Antibody Fv substitutions against ALG13

The target was the UDP-N-acetylglucosamine transferase subunit ALG13 from Odonata, or possibly one domain of it: MASKHIFVTVGTTKFDPLISTILRPQTLRVFRSRGYGSVSVQVGNGDVELVSGTVEGINISCFRFLPSIANEINNADLVISHAGAGTCLEVLNAQKPLIAVVNSDLMDDHQAICVNFSQVNTQVELAKKLSDDGHIIFSEGPEKLAVVFQNSDFTKLTPFPPGQPQKFAEFLDNFMGFKVSTR

Starting Fv (H: for heavy and L: for light, each numbered sequentially): VH: QVQLVQSGGGVVQPRRSLRLSCAASGFINKYHSIHWVRQAPGKGLEWVAVIVFVIDKEYYADSVKGRFTVSRDNSKNTLYLQMNSLRAEDTSVYYCARKQRLRGKSPEEPGEGLTWGQGTLVTVSS VL: QPVLTQPPSASGSPGQRVTISCSGSSSNIGSNDVNWYQQLPGTAPKLLIYSNNNRPSGVPDRFSGSKSGTSASLAISGLQSEDEAVYYCAALDSSGVNTIVFGGGTKLTVL

Predicted starting complex, target first:
């Protein structure tokens, strides 16, 4: 019996609430109930310690950085990520199901970091648009993840046109309302 | 820099119980493990237990499983080692130790290590 | 009985170089980084080397570590009388989640 694999990534960023939610025993039991037997986690720059081993019947591995995460995406049956535009593109291009999770702390932190806030807001809007169009699943924070995961039918996701980077670049340009260089 | 201050040791008869305390000066990061390690007189270090906060699990060495329990009081920033059914071979200095991320001079140096409390002597003697 | 194997003792004269070996298995040293702890008489252990060969702040550069396969080594050059201590290697063991295994310790005597 082949078990399914989840890849969790926050890229090189810090998103400890997502990582801790993934690793919580109650979340792992939900994953196991839908036939997932292993989870690999990119912790990025977060404070969560690296954990490996079997917890609640799920094989867990964690890492911070790799030169490329392409193999991790290609080996996954489901990707769960922060709502980063680059990560969304990479997962869609690999034709993998994706749950994109909003970092609620960044949305609620209105300190004088306007550039970072503006970029996070744009990435959230992109992820929400991709979800509204049926290409990905959107979770409004780590606390909603288990319910979103349980209620999702990954077979109903509409493929984003694969192997057509110009079409994805056009999608980004139209969505952003300005030219965005992806090269 | 978190410092760990231990208390609760002493002399106790076999089959009795004792609770050790490990109080943190400063904030205990909910994402890193806390370990208990013991050292019998004249002997080496023996790992006893860990609490891994991020997965909310405790693990024990076979020598103490079923007799020792790790717990914490979040309001006091304090961890406990409850030791039941004590035996003469449990006589040791008991250390609590916090696992924490270490930062180096460069990105390839990050790692994890233990910062130790001062130790608490437990003597199990008839 | 300790999981990692170290010689029970080592000795050297001031200024000399001493190495302390640590032997494990594929489930610990073979798969995980090695830390070294120094325990001065009557004190708690102190982190000396982490991630096989890194020194925390305050540890002199005459302490160095290495790892090859399932074995690790601590080297101490320019021996000083204050180096007289017990030295422990440690690593995570994949038989558990965040389980640590220690060597039996090497008592270093400075002559």
């Amino acid at each position: 019996m082949a078990s399914k694999h989840i890849f969790v990534t926050v890229g090189t960023t810090k998103f400890d609430p997502l990582i801790s939610t993934i690793l919580r025993p109650q979340t792992l039991r939900v994953f196991r109930s839908r036939g997932y037997g292993s989870v690999s986690v990119q912790v990025g720059n977060g404070d969560v310690e690296l954990v490996s081993g079997t917890v609640e019947g799920i094989n867990i591995s964690c890492f911070r950085f790799l030169p490329s995460i392409a193999n991790e995406i290609n080996n996954a049956d489901l990707v769960i990520s922060h709502a980063g535009a680059g990560t969304c593109l990479e997962v869609l291009n690999a034709q993998k199901p994706l749950i994109a999770v909003v970092n609620s702390d960044l949305m609620d932190d209105h300190q004088a970091i306007c550039v970072n806030f503006s970029q996070v807001n744009t990435q959230v809007e992109l992820a929400k648009k991709l979800s509204d169009d049926g290409h990905i699943i959107f979770s409004e924070g780590p606390e909603k993840l288990a319910v979103v995961f349980q209620n999702s039918d990954f077979t109903k996701l509409t493929p984003f046109p694969p192997g057509q980077p110009q079409k994805f670049a056009e999608f980004l340009d139209n969505f952003m309302g300005f030219k965005v260089s992806t090269r | 820099q978190v410092q760990l201050v231990q208390s609760g040791g002493g002399v106790v008869q076999p089959r009795r119980s004792l609770r050790l305390s490990c109080a943190a000066s400063g904030f205990i990061n909910k994402y890193h493990s806390i370990h208990w390690v013991r050292q019998a007189p004249g002997k080496g270090l023996e790992w006893v237990a860990v609490i891994v906060f991020v997965i909310d699990k405790e693990y024990y060495a076979d020598s103490v499983k079923g007799r020792f329990t790790v717990s914490r009081d979040n309001s006091k920033n304090t961890l406990y080692l409850q030791m039941n059914s004590l035996r003469a071979e449990d006589t040791s200095v008991y250390y609590c130790a916090r696992k924490q991320r270490l930062r180096g001079k460069s990105p390839e140096e990050p790692g994890e290590g233990l910062t130790w409390g001062q130790g608490t002597l437990v003597t199990v003697s008839s | 009985q300790p999981v990692l194997t170290q010689p029970p003792s080592a000795s050297g004269s001031p200024g000399q170089r001493v190495t302390i070996s640590c032997s494990g298995s594929s489930s610990n040293i073979g798969s995980n980084d090695v830390n070294w702890y120094q325990q001065l008489p009557g004190t708690a252990p102190k982190l000396l080397i982490y991630s096989n060969n890194n020194r925390p702040s305050g540890v002199p550069d005459r302490f160095s570590g290495s790892k090859s396969g399932t074995s690790a080594s601590l080297a101490i050059s320019g021996l000083q009388s204050e180096d007289e201590a017990v030295y422990y290697c440690a690593a995570l063991d994949s038989s558990g989640v965040n389980t640590i295994v220690f060597g039996g310790g090497t008592k270093l005597t400075v002559l």

All structures and binding effects described here were computed, and none was measured.

1. H:H32→D/H:V52→N was predicted to bind much worse than the starting Fv, which remained the template. H:H32, in CDR-H1, had hydrogen-bonded to the backbone of target D47 and rested against target E49, while H:V52, in CDR-H2, had only grazed target E49 and V51. The mutant could not be placed reliably on the target. An aspartate beside two acidic target residues may have been repelled, but the asparagine could also have contributed.

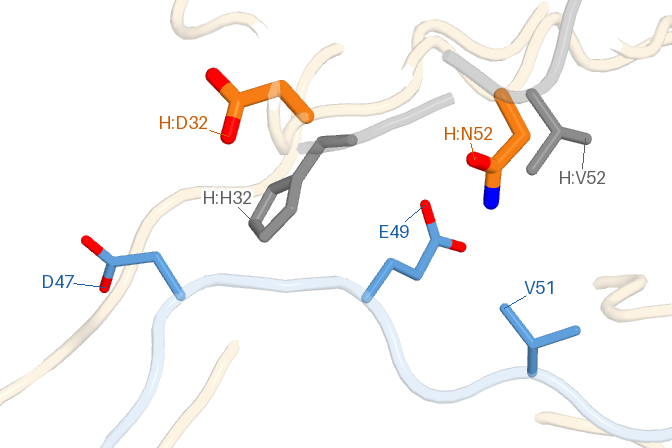
H:H32→D/H:V52→N near target D47, E49 and V51, with old side chains in gray, new ones in orange and target residues in blue. Each close-up shows one of several predicted models, with close polar atoms joined by dashes; the text follows the consensus of the predictions, so the two can differ.

2. With H:V52→E/H:R101→K, the modelled interaction became far weaker. H:R101, in CDR-H3, had hydrogen-bonded to the backbone of target G46 and lain against target R64 despite their like charges. No trustworthy complex emerged for the mutant. Lysine keeps the charge but lacks arginine's flat, multi-donor head, and the glutamate put a negative charge where valine had brushed target E49. Either could have been responsible.

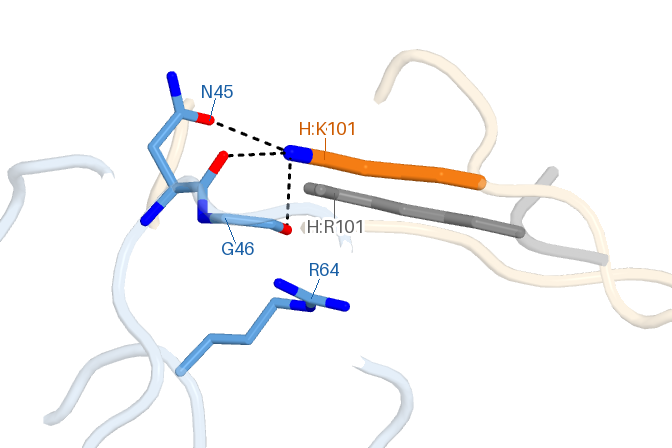
H:R101→K with target N45, G46 and R64.

3. H:V52→I/H:I55→L, both in CDR-H2, was predicted to strengthen binding and became the template. H:I55 had sat against target L23 and V55, and leucine reached target V51 as well, while H:I52 made no lasting contact. Elsewhere, L:N98 in CDR-L3 gained a hydrogen bond to the backbone of target L50, and H:H32 lost its bond to target D47 and its packing against E49. Leucine branches farther from the backbone than isoleucine and may have fitted this hydrophobic patch better, though an indirect effect of H:I52 was also possible.

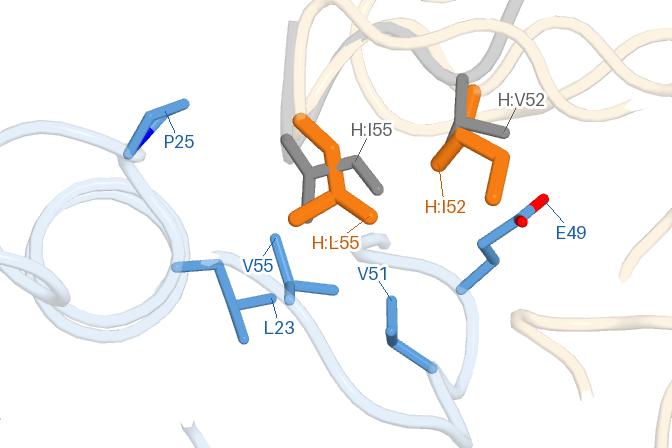
H:V52→I/H:I55→L with target L23, P25, E49, V51 and V55.

4. The CDR-H3 mutant H:E108→W/H:E112→M was less likely to bind than the template, by the model. Tryptophan spread over target F65, L66 and P67, where H:E108 had only skimmed F65. However, H:E112 had formed a salt bridge with target R64 and a hydrogen bond to the backbone of target L50, and methionine held no steady contact. Hydrogen bonds from H:R101 to the backbone of target N45 and from L:N98 to target E49 also went. The added packing apparently did not pay for these polar losses.

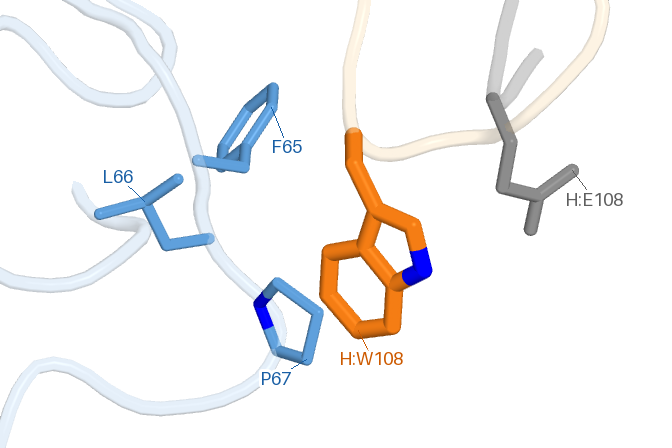
H:E108→W with target F65, L66 and P67, the old binder laid onto the new pose.

5. H:Y31→F/L:N98→D was predicted to weaken binding sharply. In CDR-H1, phenylalanine kept the tyrosine's packing against target D16, D47 and V48 and its backbone bond to E49, and added S20. The larger change was at L:N98, which had hydrogen-bonded to target E49 and the backbones of L50 and S52. Aspartate bonded only to S52, and neighbouring L:V97 came off target G53. This made the aspartate the likelier cause, since a carboxylate cannot replace an amide as a donor and would be repelled by target E49.

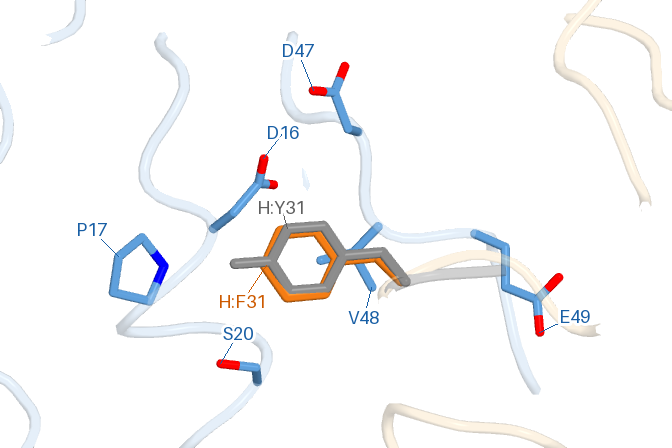
H:Y31→F with target D16, P17, S20, D47, V48 and E49.

6. H:H32→N/H:R103→H left predicted binding essentially unchanged, and the template was kept. H:H32 had by now only a light touch on target D47 and E49, and asparagine just brushed E49. At H:103, in CDR-H3, neither arginine nor histidine engaged the target consistently. H:L55 slipped off target V55 without an evident cost. Both substituted positions seemed peripheral in this template.

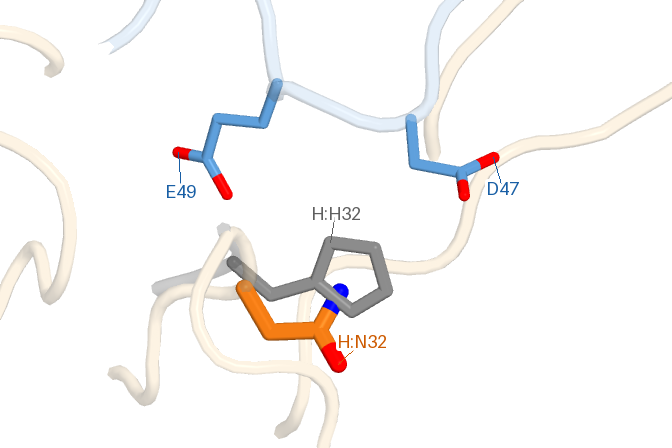
H:H32→N with target D47 and E49.

7. The model rated H:S33→R/L:N98→I far less likely to bind. H:S33, in CDR-H1, had hydrogen-bonded to target E49 through both backbone and side chain, and L:N98 had bonded to that same glutamate and to the main chain just beyond it. The mutant had no dependable binding mode. Arginine might seem a natural partner for glutamate, but it may have been too large for the serine's place, and isoleucine has no side-chain donor or acceptor.

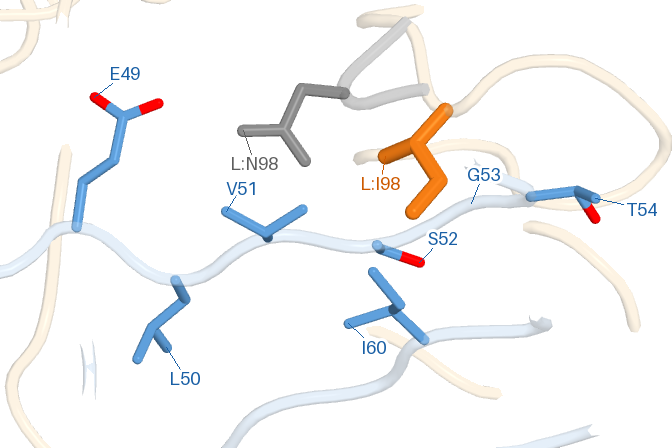
L:N98→I with target E49, L50, V51 and S52, the mutant laid onto the earlier design's pose.

8. For H:Y31→K/H:E112→F, the prediction was much weaker binding. The model found no convincing placement, so there were no new contacts to compare. Lysine removed the ring that had lain against target D16, D47 and V48, and phenylalanine removed the carboxylate that had paired with target R64. A positive charge near two aspartates was evidently not enough to offset the combined change.

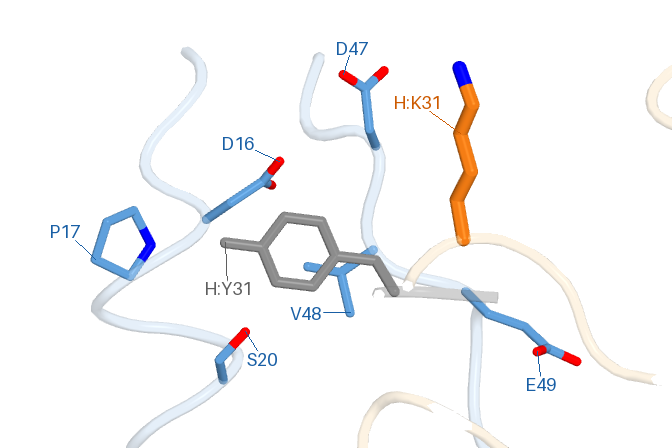
H:Y31→K with target D16, S20, D47, V48 and E49.

9. H:L55→M/L:N98→R was predicted to bind worse. Methionine stayed on target V51 and V55 but lost L23. Arginine merely leaned on target S52, making none of the asparagine's hydrogen bonds, not even the one to target E49. The salt bridge between H:K57 and target E56 and the contact of L:V97 with target G53 also disappeared, although H:H32 regained its bond to target D47. The light-chain site appeared to favor a short amide over a long, charged donor.

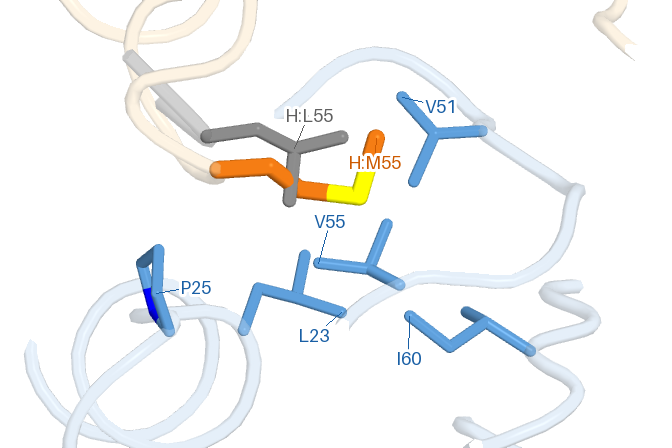
H:L55→M with target L23, P25, V51 and V55.

10. H:Y31→P/L:N98→P made the modelled interaction much weaker. Both original residues had formed backbone-to-backbone hydrogen bonds, H:Y31 with target E49 and L:N98 with target S52. Proline lacks a backbone NH and restricts loop shape, and here it also replaced the aromatic ring and the amide. Any of these changes could explain why no credible complex was predicted.

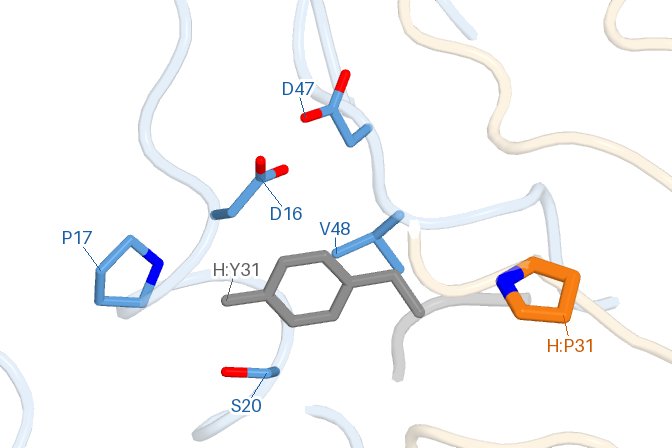
H:Y31→P with target D16, S20, D47 and V48, the mutant laid onto the earlier design's pose.

11. Predicted binding stayed about level with H:N29→D/H:P107→R, so neither substitution was carried forward. H:N29, in CDR-H1, had just reached target D47, and aspartate had no persistent contact. In CDR-H3, arginine lay against target F65, which proline had only grazed. These changes at the rim were either minor or cancelled each other.

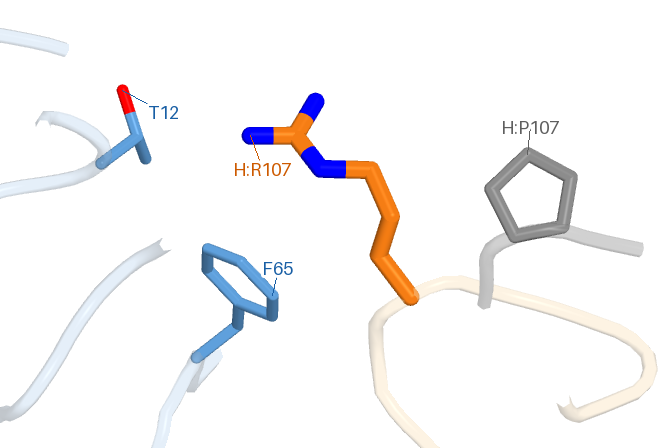
H:P107→R with target T12 and F65, the old binder laid onto the new pose.

12. H:H32→R/H:I52→L weakened predicted binding. Arginine turned the histidine's faint contact with target D47 into a hydrogen bond to its backbone, but also brought a positive charge close to target R64. H:L52 lightly touched target E49, where isoleucine had made no steady contact. Meanwhile H:R101 lost its hydrogen bonds to target N45, and L:V97 left target G53. Charge repulsion and the disturbance of H:R101 may have outweighed the new bond, though the leucine's share was unknown.

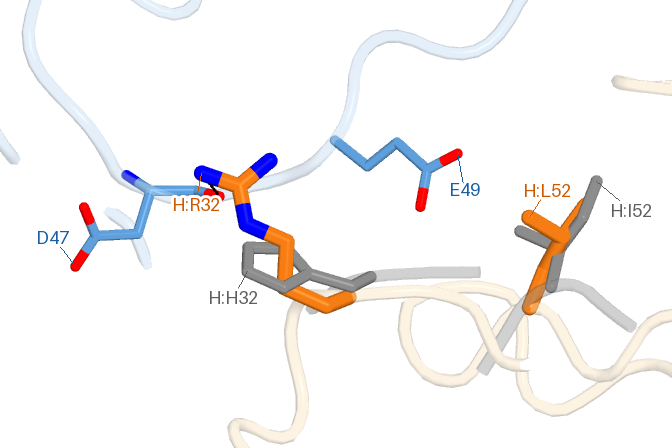
H:H32→R/H:I52→L with target D47 and E49.

13. H:S33→A/H:L55→Y was much less likely to bind, according to the model, which could not settle on a complex. Alanine removed the hydroxyl that had bonded to target E49, and tyrosine put a large, rigid ring where leucine had fitted against target L23, V51 and V55. Together with mutant 7, this suggested that the serine mattered, but both mutants carried another plausible cause.

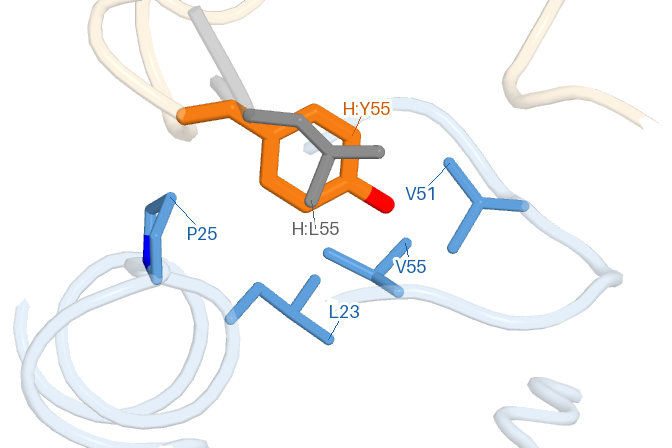
H:L55→Y with target L23, P25, V51 and V55.

14. H:H32→Q/H:P110→D was predicted to bind better and became the new template. Glutamine only skimmed target E49, much as histidine had. In CDR-H3, H:P110 had packed against target R64, whereas aspartate made glancing contact with R64 and F65, and H:P107 settled onto F65. H:L55 lost target V55, H:R101 its bond to the backbone of target N45, and L:N98 its bond to target E49. The contacts did not readily explain the gain. A negative charge near target R64 or a more flexible loop may have helped, but no new salt bridge appeared.

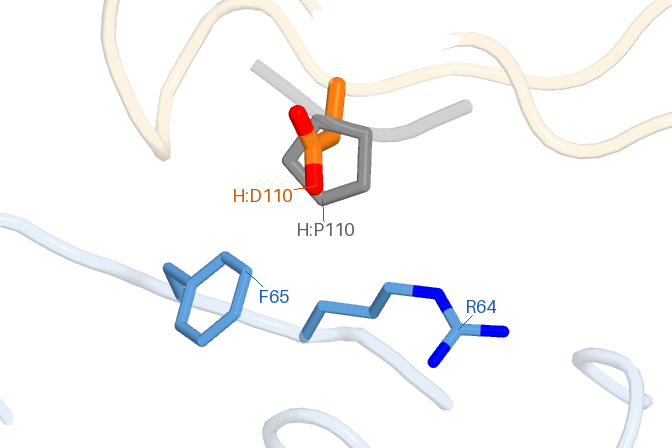
H:P110→D with target R64 and F65.

15. Against this template, H:Y31→L/L:L92→Y was predicted to weaken binding greatly. H:Y31 had covered target D16, S20, D47 and V48 and bonded to the backbone of E49, but leucine retained only V48. In CDR-L3, L:L92 had grazed target S52, and tyrosine made no stable contact. L:N98 also lost its bond to the backbone of target L50 and its main-chain pairing with S52, although H:L55 picked up target V51 and V55. Leucine probably could not cover the surface that a flat ring did, and the new tyrosine may have unsettled CDR-L3.

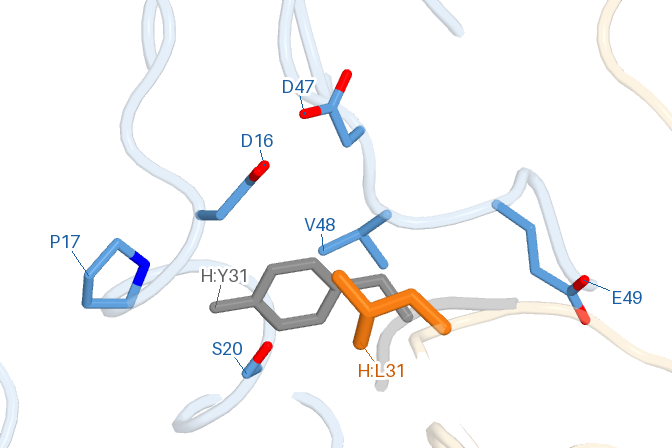
H:Y31→L with target D16, S20, D47, V48 and E49.

16. The modelled interaction got weaker with H:L55→M/L:V97→I. Methionine kept the leucine's contact with target L23 and added V55. In CDR-L3, isoleucine kept the valine's contacts with target G53 and V55 and added V51. Since both residues touched more of the target, the contacts did not account for the result. Methionine's flexibility may have carried a cost, which would also fit mutant 9.

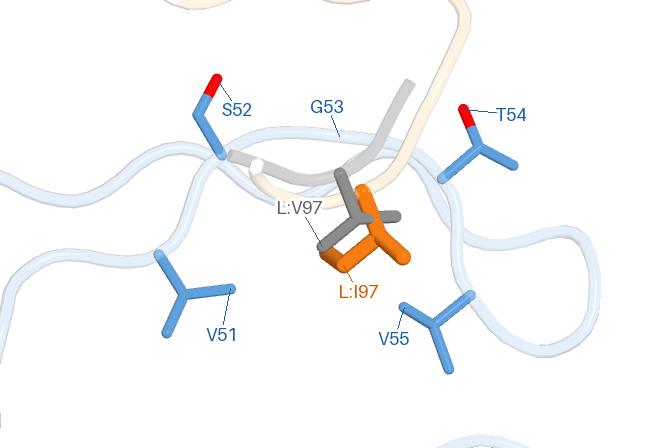
L:V97→I with target V51, G53 and V55.

The best design overall was mutant 14, which carried H:H32→Q/H:V52→I/H:I55→L/H:P110→D and was predicted to bind better than the starting Fv, with a confidently modelled interface: VH: QVQLVQSGGGVVQPRRSLRLSCAASGFINKYQSIHWVRQAPGKGLEWVAVIIFVLDKEYYADSVKGRFTVSRDNSKNTLYLQMNSLRAEDTSVYYCARKQRLRGKSPEEDGEGLTWGQGTLVTVSS VL: QPVLTQPPSASGSPGQRVTISCSGSSSNIGSNDVNWYQQLPGTAPKLLIYSNNNRPSGVPDRFSGSKSGTSASLAISGLQSEDEAVYYCAALDSSGVNTIVFGGGTKLTVL

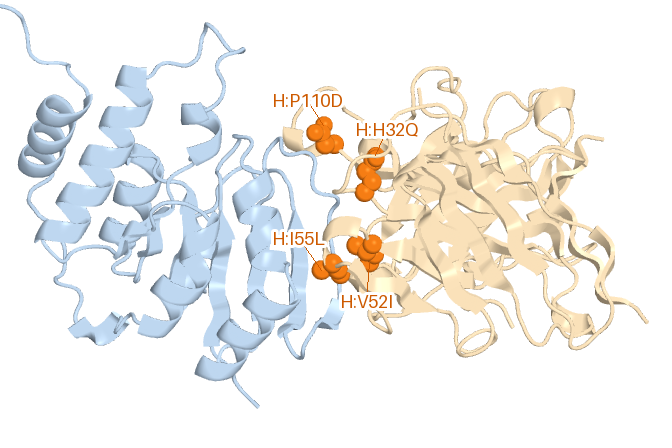
The final complex, with the target in pale blue, the binder in pale orange and side chains that differ from the start as orange spheres.

Every mutant carried two substitutions, so the preferences at single positions were inferred. The predictions favored a binder that gripped the target's D47 to S52 loop with well-placed hydrogen bonds. That meant an aromatic ring, as in H:Y31, over target D16, S20, D47 and V48, a small hydroxyl at H:S33 for target E49, and a short amide at L:N98 for the backbone of target L50 and S52. Every mutant that altered one of these was predicted to bind worse.

Beside that loop, the model favored modest aliphatic side chains: H:V54 and H:L55 against target L23, L:V97 against target G53 and V55, and isoleucine at H:52, just off the interface. H:K57 supplied a positive charge for target E56. In CDR-H3, it favored keeping H:R101 at target N45 and R64, with acidic residues at H:110 and H:112, while H:32 accepted a neutral amide.

The predictions argued against new acidic residues near target D47 and E49, arginine at H:32 close to target R64, proline where the backbone bonded to the target, and methionine or tyrosine at H:55. Extra hydrophobic contact alone did not ensure better predicted binding, particularly when hydrogen bonds were lost along the way.